Biochemist: The site is mostly strand, with greasy side chains, charged groups and backbone amides close together. How can an antibody cover the nonpolar surface while still satisfying the polar groups?

Structural biologist: That is the problem posed by this putative antirepressor from Campylobacter, of which our sequence may be just one domain. All structures and binding changes here are computed, not measured.

Biochemist: The target sequence is: MNLEIFKNENFEVRVAVDENNEPLFCLSDVCKILELTNASVVKSAIISEFDDDLSLTYPIFDSLGREQNATFITEPQLYFVLMRSDKPNAKPFRMFVNKEVLPSIRKTGSYT

The starting antibody Fv, numbered sequentially along each chain, is: VH: QVQLVQSGAEVKKPGASVKVSCKASGYTSTNDLLNWVRQAPGQGLEWMGLINLSDGNTNYAQKLQGRVTMTTDTSTSTAYMELRSLRSDDTAVYYCARQSMIPLEDYWGQGTLVTVSS VL: DIQMTQSPSSLSASVGDRVTITCKASQNIEKFVGWYQQKPGKAPKRLIYSGSFLESGVPSRFSGSGSGTEFTLTISNLQPEDFATYYCQQSGDTQKTFGQGTKLEIK

Predicted complex (target, then binder):
């Protein structure tokens, strides 16, 4: 599993990528982008919608080397958050993910 | 296999500067943190700071602020630590240590002895 | 800076013993402690990260525990290759700090 940082002039999101190129999105980065101050409420909403806790918690280092526990959410869980959000950045961030992040990670296995 | 190979031992006079290199070979991630750690003879480990290899940001130990500079040259996969205004108590073995941001891997260079004497 | 106070500074033990090394942090750092082993003339090697996760290839006789301000490294069934100096390091702050080390000697 590798951590990759995806950014443009507006957004920065940490994405954990496994050997199968399946993305896991850092929830705190998503919440920062959407200006959501309570990640616990967002996580509770995800658990309620998906009827289990599919999120993963990993120790990670931030850009200055401080260790923290980070919650990573799956692609379906990310879309649940983004499609229900009325925040101004929800649509631009969704477009960034679809046009830049996911193509970079690769989805080629689905065409065979 | 990632390997970190550091430059050779150096002897310096007080007031001089030293620049230690750390070259990575094998596959490496661009999202790693490169730490520098030193160890004076018979003493413990002292963290000096780090450089984030993805964005070039640095985070220096407060004790060394103003005397240390950490840089990278991506074309050669080499990182550098420069310590200025050397004193005799800067005599130490200097290590580079590379850590992934998901802390799955930890690689250390072999160490570089820097001796500061008049 | 967060200070890491490591104890004891040295200890003697026999092959087969269980030993415990303790680090105290000057403030709460959750589980953000790494444990390192260093043999004479060699670079340190990380054994444990995030308080309790073993590095790949580290024997299961090594274990880490604790959270908040008190952390332990336990070595069970001590082997000849375990005689070394051990360091804790906190990473709960951007100013990372090591403990002073514990020299583990053969009795």
């Amino acid at each position: 599993m590798n951590l990759e940082i995806f950014k443009n002039e507006n957004f920065e999101v940490r994405v954990a990528v496994d050997e199968n190129n399946e993305p896991l999105f850092c929830l705190s980065d998503v919440c920062k982008i959407l200006e959501l101050t309570n990640a616990s409420v967002v996580k509770s909403a995800i658990i309620s919608e998906f009827d289990d806790d599919l999120s993963l918690t990993y120790p990670i280092f931030d850009s200055l080397g401080r260790e923290q526990n980070a919650t990573f959410i799956t692609e379906p869980q990310l879309y649940f958050v983004l499609m229900r959000s009325d925040k101004p950045n929800a649509k631009p961030f969704r477009m960034f993910v679809n046009k830049e992040v996911l193509p970079s990670i690769r989805k080629t296995g689905s065409y065979t | 296999q990632v390997q970190l190979v550091q430059s050779g031992a150096e002897v310096k006079k007080p007031g001089a500067s030293v620049k230690v290199s750390c070259k990575a070979s094998g596959y490496t991630s661009t999202n790693d943190l490169l730490n520098w750690v030193r160890q004076a003879p018979g003493q413990g480990l002292e963290w000096m700071g780090l450089i984030n290899l993805s964005d070039g940001n640095t985070n220096y130990a407060q004790k060394l602020q103003g005397r240390v500079t950490m840089t990278t040259d991506t074309s050669t996969s080499t990182a550098y630590m420069e310590l200025r205004s050397l004193r005799s108590d800067d005599t130490a073995v200097y290590y580079c240590a590379r850590q992934s941001m998901i802390p799955l891997e930890d690689y250390w260079g072999q160490g570089t002895l820097v001796t500061v004497s008049s | 800076d967060i200070q890491m106070t490591q104890s004891p500074s040295s200890l003697s033990a026999s092959v087969g013993d269980r030993v415990t090394i303790t680090c105290k942090a000057s403030q709460n750092i959750e589980k953000f402690v790494g444990w390192y082993q260093q043999k004479p003339g060699k670079a340190p090697k990380r054994l444990i990260y995030s308080g309790s996760f073993l590095e790949s290839g580290v024997p299961s006789r090594f274990s880490g525990s604790g959270s908040g301000t008190e952390f332990t490294l336990t070595i069970s069934n001590l082997q000849p290759e375990d005689f070394a100096t051990y360091y804790c390091q906190q990473s709960g702050d951007t100013q990372k700090t090591f403990g002073q080390g514990t020299k583990l000697e053969i009795k």

Each design is compared with the baseline, the best one so far. What does light-chain S50D do?

Structural biologist: In CDR-L2, S50 lies against target P59 and hydrogen-bonds to target E67. With aspartate, the design is predicted to bind far more weakly, and no reliable pose emerges. Replacing a small, neutral hydrogen-bond donor with a negative charge beside glutamate probably causes repulsion. Serine stays.

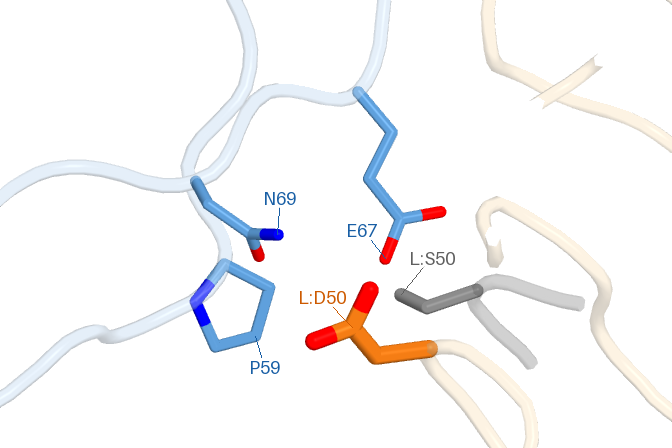
Light-chain S50D near target P59, E67 and N69, with the old side chain gray, the new one orange and target residues blue. These views use one predicted model apiece and draw its polar contacts as dashes; the text counts only contacts that most of the models share.

Biochemist: What about light-chain F53R, in the same loop?

Structural biologist: F53 has no consistent contact with the target. The mutant is predicted to bind more tightly and becomes the baseline. Arginine reaches target P59, so its long, flexible side chain may add packing that the ring could not.

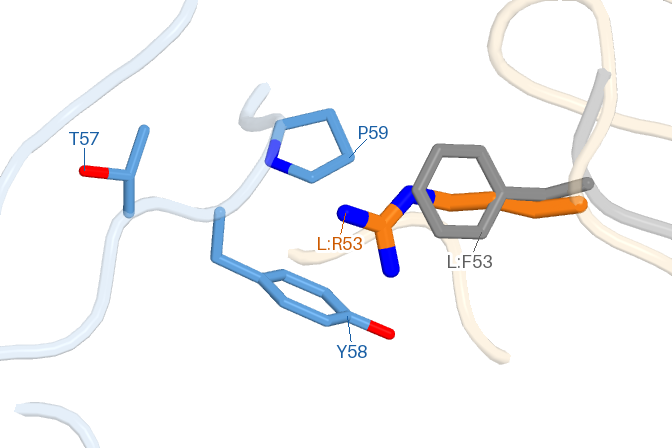
Light-chain F53R with target T57, Y58 and P59.

Biochemist: And light-chain V33I?

Structural biologist: This CDR-L1 valine only grazes target E67. Predicted binding is essentially unchanged. Isoleucine is just as marginal a contact, so its extra carbon seems to find nothing useful. We keep valine.

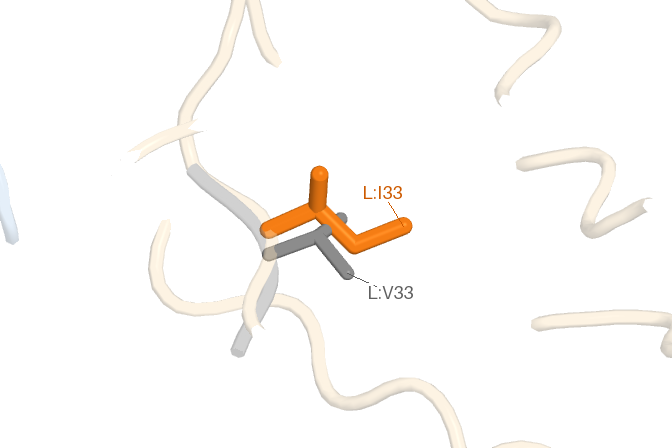
Light-chain V33I, with no target residue near enough to draw.

Biochemist: What happens next door with light-chain F32E?

Structural biologist: The ring of F32 rests on target E67, Q68 and N69. Here the design is predicted to bind more weakly, so phenylalanine remains. Glutamate touches only E67, bringing like charges together. Lost ring packing and repulsion probably both contribute.

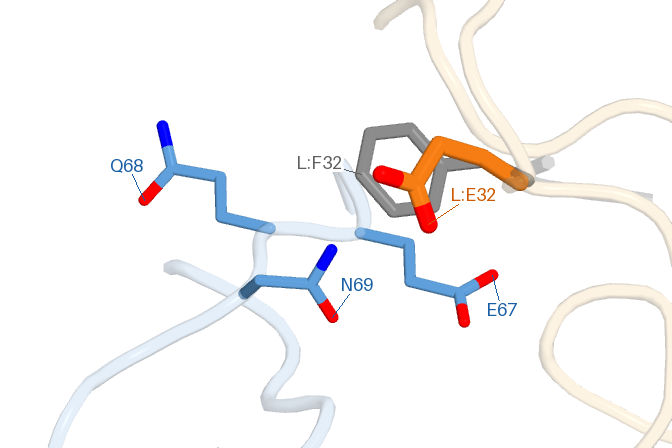
Light-chain F32E beside target E67, Q68 and N69.

Biochemist: How does heavy-chain P103L fare?

Structural biologist: This CDR-H3 proline sits against target P59 and F61. Tighter binding is predicted, and the mutation joins the baseline. Leucine covers target P59, I60, F61 and E67, and its backbone hydrogen-bonds with that of P59. Proline has no amide hydrogen to donate, so replacing it plausibly lets the loop pair with the target strand. Heavy-chain I102 also gains target I60, although heavy-chain M101 leaves target L3 and light-chain F32 leaves target N69.

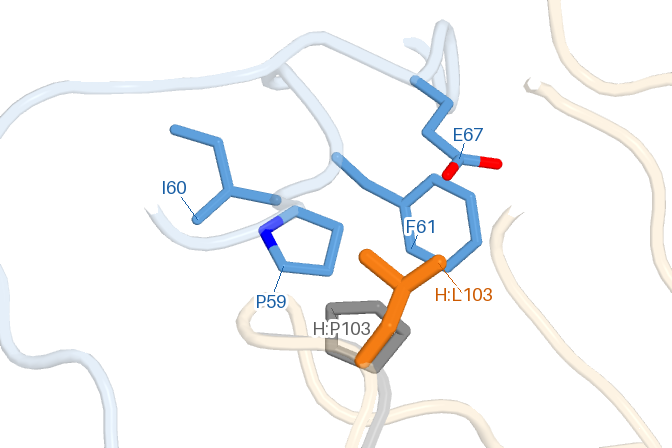
Heavy-chain P103L with target P59, I60, F61 and E67.

Biochemist: And its neighbor, heavy-chain L104W?

Structural biologist: L104 merely brushes target M1. The tryptophan design is predicted to bind more weakly and is set aside. The indole does settle against target M1 and Y58, so the contacts don't explain the loss. Its bulk may be awkward for the loop.

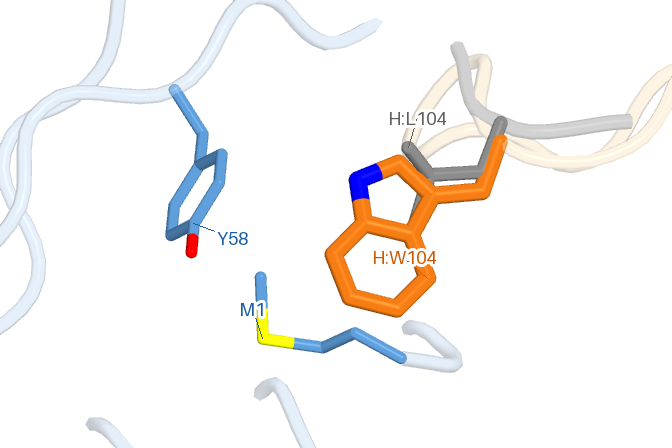
Heavy-chain L104W near target M1 and Y58.

Biochemist: What does light-chain Y49F change?

Structural biologist: Y49 is a framework residue lying against target P59. The prediction shows about the same binding. Phenylalanine preserves that contact, suggesting the hydroxyl matters little, and heavy-chain M101 regains target L3. The baseline keeps tyrosine.

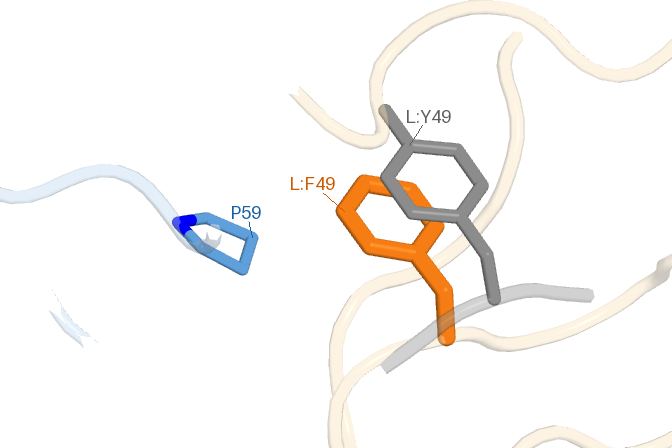
Light-chain Y49F beside target P59.

Biochemist: Then heavy-chain D106L?

Structural biologist: D106, in CDR-H3, makes no lasting target contact. The design is predicted to bind about as tightly as before, and aspartate stays. Leucine doesn't engage the target either. Elsewhere, heavy-chain L103 trades packing on target P59, I60 and F61 for Y58, while heavy-chain M101 and I102 pick up target L3 and F72, respectively. The loop apparently can shift with little net effect.

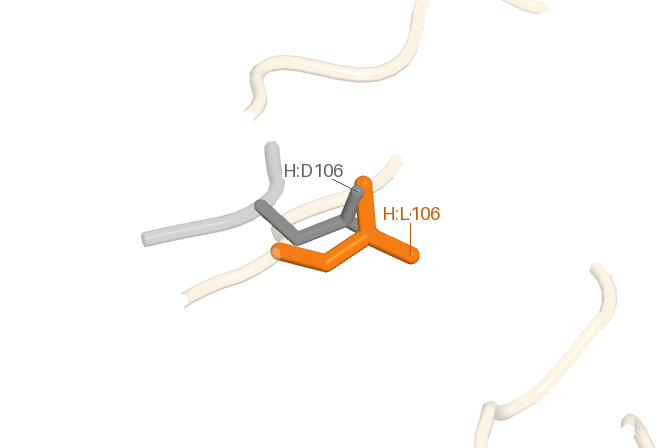
Heavy-chain D106L, with no target residue within drawing range.

Biochemist: How about light-chain T94K?

Structural biologist: In CDR-L3, T94 leans on target L64. Predicted binding hardly moves, so threonine is retained. Lysine touches the same leucine, presumably through its hydrocarbon stem, and its charge gains no partner on the target.

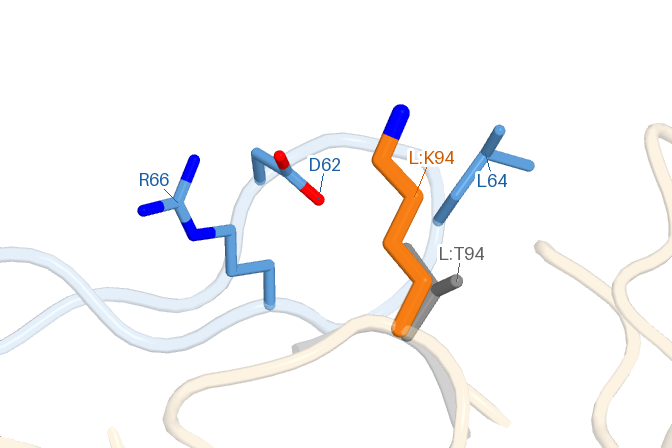
Light-chain T94K with target D62, L64 and R66.

Biochemist: What follows from heavy-chain L33R?

Structural biologist: This CDR-H1 leucine contacts the ring of target F61. Binding is predicted to stay roughly level. Arginine instead hydrogen-bonds to the backbone of target D62 and lies against target S63, while CDR-H3 shifts much as in the D106L design. The polar gain may simply offset lost packing. We stay with leucine.

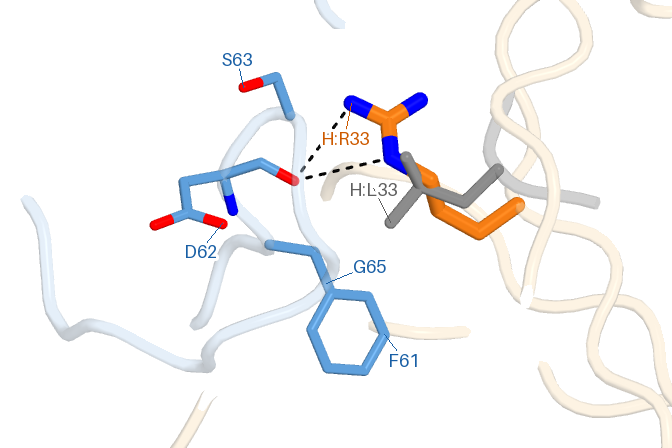
Heavy-chain L33R among target F61, D62, S63 and G65.

Biochemist: And light-chain S50Y?

Structural biologist: Again we start from serine touching target P59 and bonding to target E67. This design is predicted to bind more weakly and is dropped. Tyrosine keeps P59 and both packs against and hydrogen-bonds to target N69, but the E67 bond goes. So does the backbone bond between heavy-chain L103 and target P59. Taken with the aspartate result, this suggests the position suits a small, neutral donor.

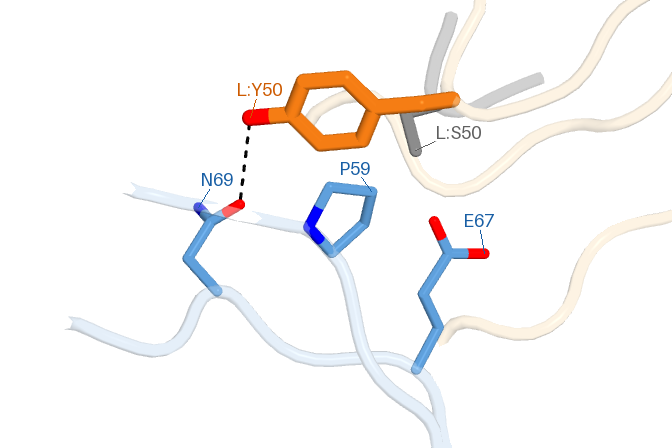
Light-chain S50Y with target P59, E67 and N69.

Biochemist: What does heavy-chain L103R do?

Structural biologist: L103 pairs with the backbone of target P59 and covers target P59, I60, F61 and E67. Weaker binding is predicted, so leucine holds its place. Arginine has no stable target contact, and heavy-chain N31 loses its bond to the backbone of target L3. An available backbone amide is apparently not enough, perhaps because a charged side chain sits poorly on this largely nonpolar patch.

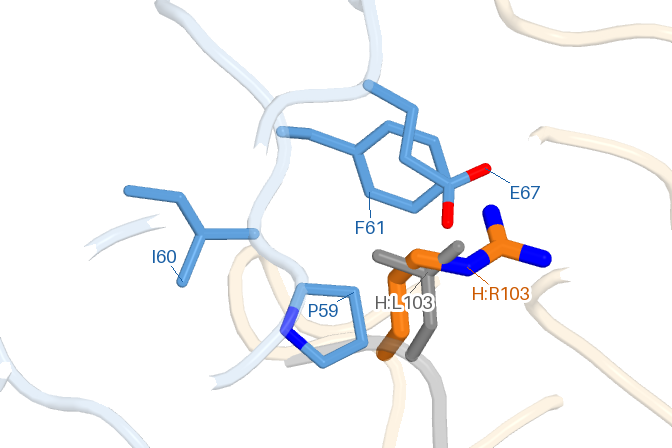
Heavy-chain L103R near target P59, I60, F61 and E67.

Biochemist: And heavy-chain M101R, in that same loop?

Structural biologist: M101 makes a backbone-to-backbone hydrogen bond with target F61 and touches target D62. The design is predicted to bind more tightly, giving a new baseline. Arginine keeps that bond, adds one from its side chain to the F61 backbone, and packs against target L3 and S63. Combining a greasy stem with a hydrogen-bonding tip probably suits this spot. The loop also resettles: heavy-chain I102 reaches target F72, heavy-chain L103 moves its packing to target Y58, and heavy-chain L104 takes up target P59.

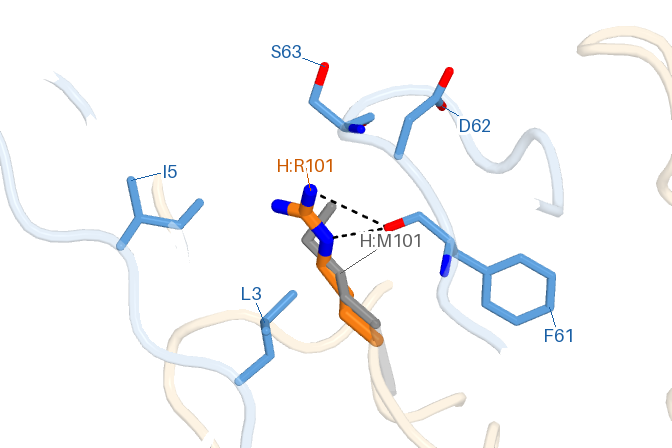
Heavy-chain M101R with target L3, I5, F61, D62 and S63.

Biochemist: What about light-chain F32I?

Structural biologist: F32 now rests on target E67 and Q68. With isoleucine, the antibody is predicted to bind more weakly, and only the E67 contact survives. Since an uncharged replacement also loses ground, the broad, flat ring itself seems to matter. Phenylalanine stays.

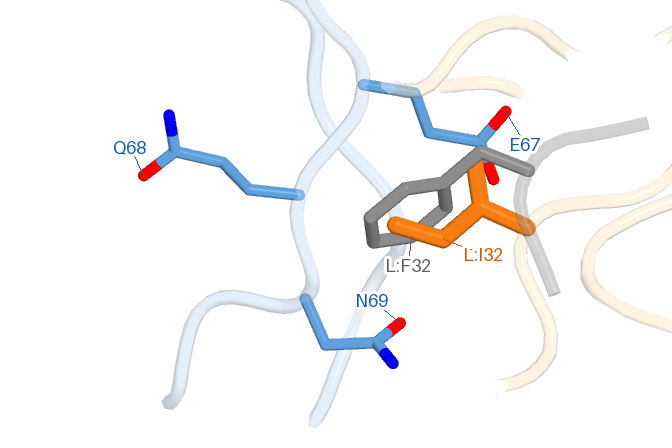
Light-chain F32I beside target E67, Q68 and N69.

Biochemist: How does heavy-chain I102Y turn out?

Structural biologist: I102 nestles among target M1, N2, L3, Y58, I60 and F72. The mutant is predicted to bind much more weakly, so we keep isoleucine. Tyrosine retains L3 and I60 but leaves the rest for target I5 and R14. Heavy-chain N31 and R101 lose their contacts with target L3, and heavy-chain L103 loses target Y58. The ring is probably too large for this hollow and displaces the surrounding loops.

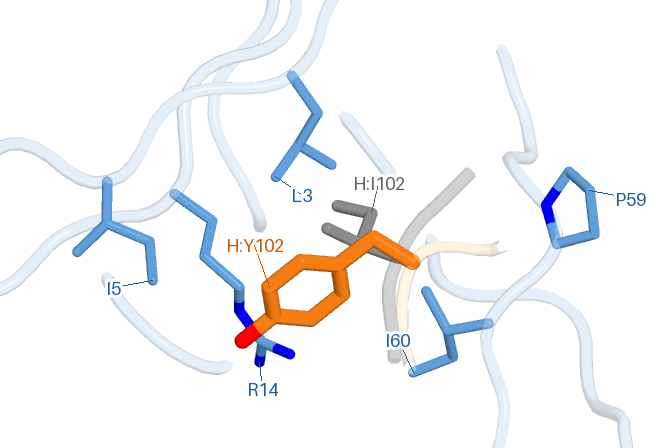
Heavy-chain I102Y with target L3, I5, R14, P59 and I60, the old binder superimposed on the new pose.

Biochemist: And heavy-chain Q99V?

Structural biologist: Q99, in CDR-H3, lies against target F61. The valine design is predicted to bind more weakly and isn't carried forward. Valine still touches F61, so the contacts offer no clear reason. Glutamine's length or polar tip might help support the loop.

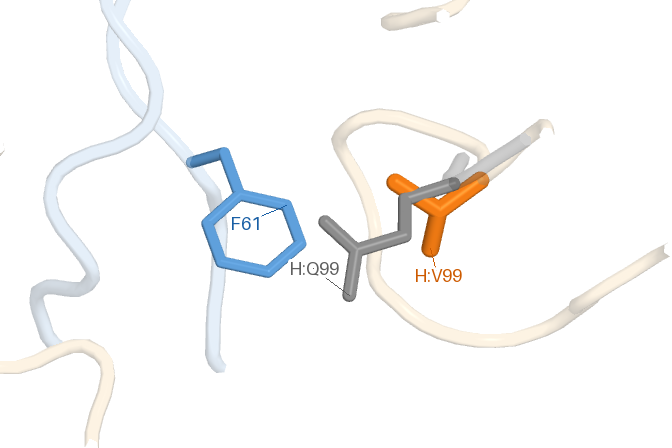
Heavy-chain Q99V beside target F61.

Biochemist: Which design comes out best overall?

Structural biologist: The one carrying light-chain F53R and heavy-chain M101R+P103L. It is predicted to bind far more tightly than the starting antibody, though its modelled interface is only moderately certain.

Its sequence is: VH: QVQLVQSGAEVKKPGASVKVSCKASGYTSTNDLLNWVRQAPGQGLEWMGLINLSDGNTNYAQKLQGRVTMTTDTSTSTAYMELRSLRSDDTAVYYCARQSRILLEDYWGQGTLVTVSS VL: DIQMTQSPSSLSASVGDRVTITCKASQNIEKFVGWYQQKPGKAPKRLIYSGSRLESGVPSRFSGSGSGTEFTLTISNLQPEDFATYYCQQSGDTQKTFGQGTKLEIK

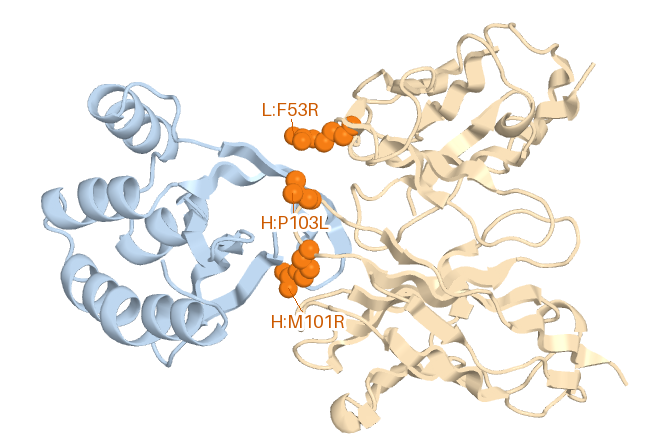
The whole final complex, with the target pale blue, the binder pale orange and side chains that differ from the start as orange spheres.

Biochemist: So what does this target want from a binder?

Structural biologist: The predictions favor a CDR-H3 that pairs with the target backbone at P59 and F61 while covering the nonpolar surface nearby. In the heavy chain, that means arginine at 101 for packing and hydrogen bonding, a compact branched hydrophobe at 102, leucines at 103 and 104, and glutamine at 99. Heavy-chain N31, N52 and N59 add bonds to the target backbone, though none is varied here.

In the light chain, they favor a flat aromatic at 32, a small neutral donor at 50 for target E67, and a ring at 49 and arginine at 53 against target P59. Light-chain S91, G92 and K96, also unvaried, hydrogen-bond along target G65 to E67.

The things to avoid are negative charge near target E67, large rings at light-chain 50 or heavy-chain 102 and 104, and proline or arginine at heavy-chain 103. Extra contacts alone do not ensure tighter predicted binding; the side chain appears to need both the shape and the chemistry for its spot.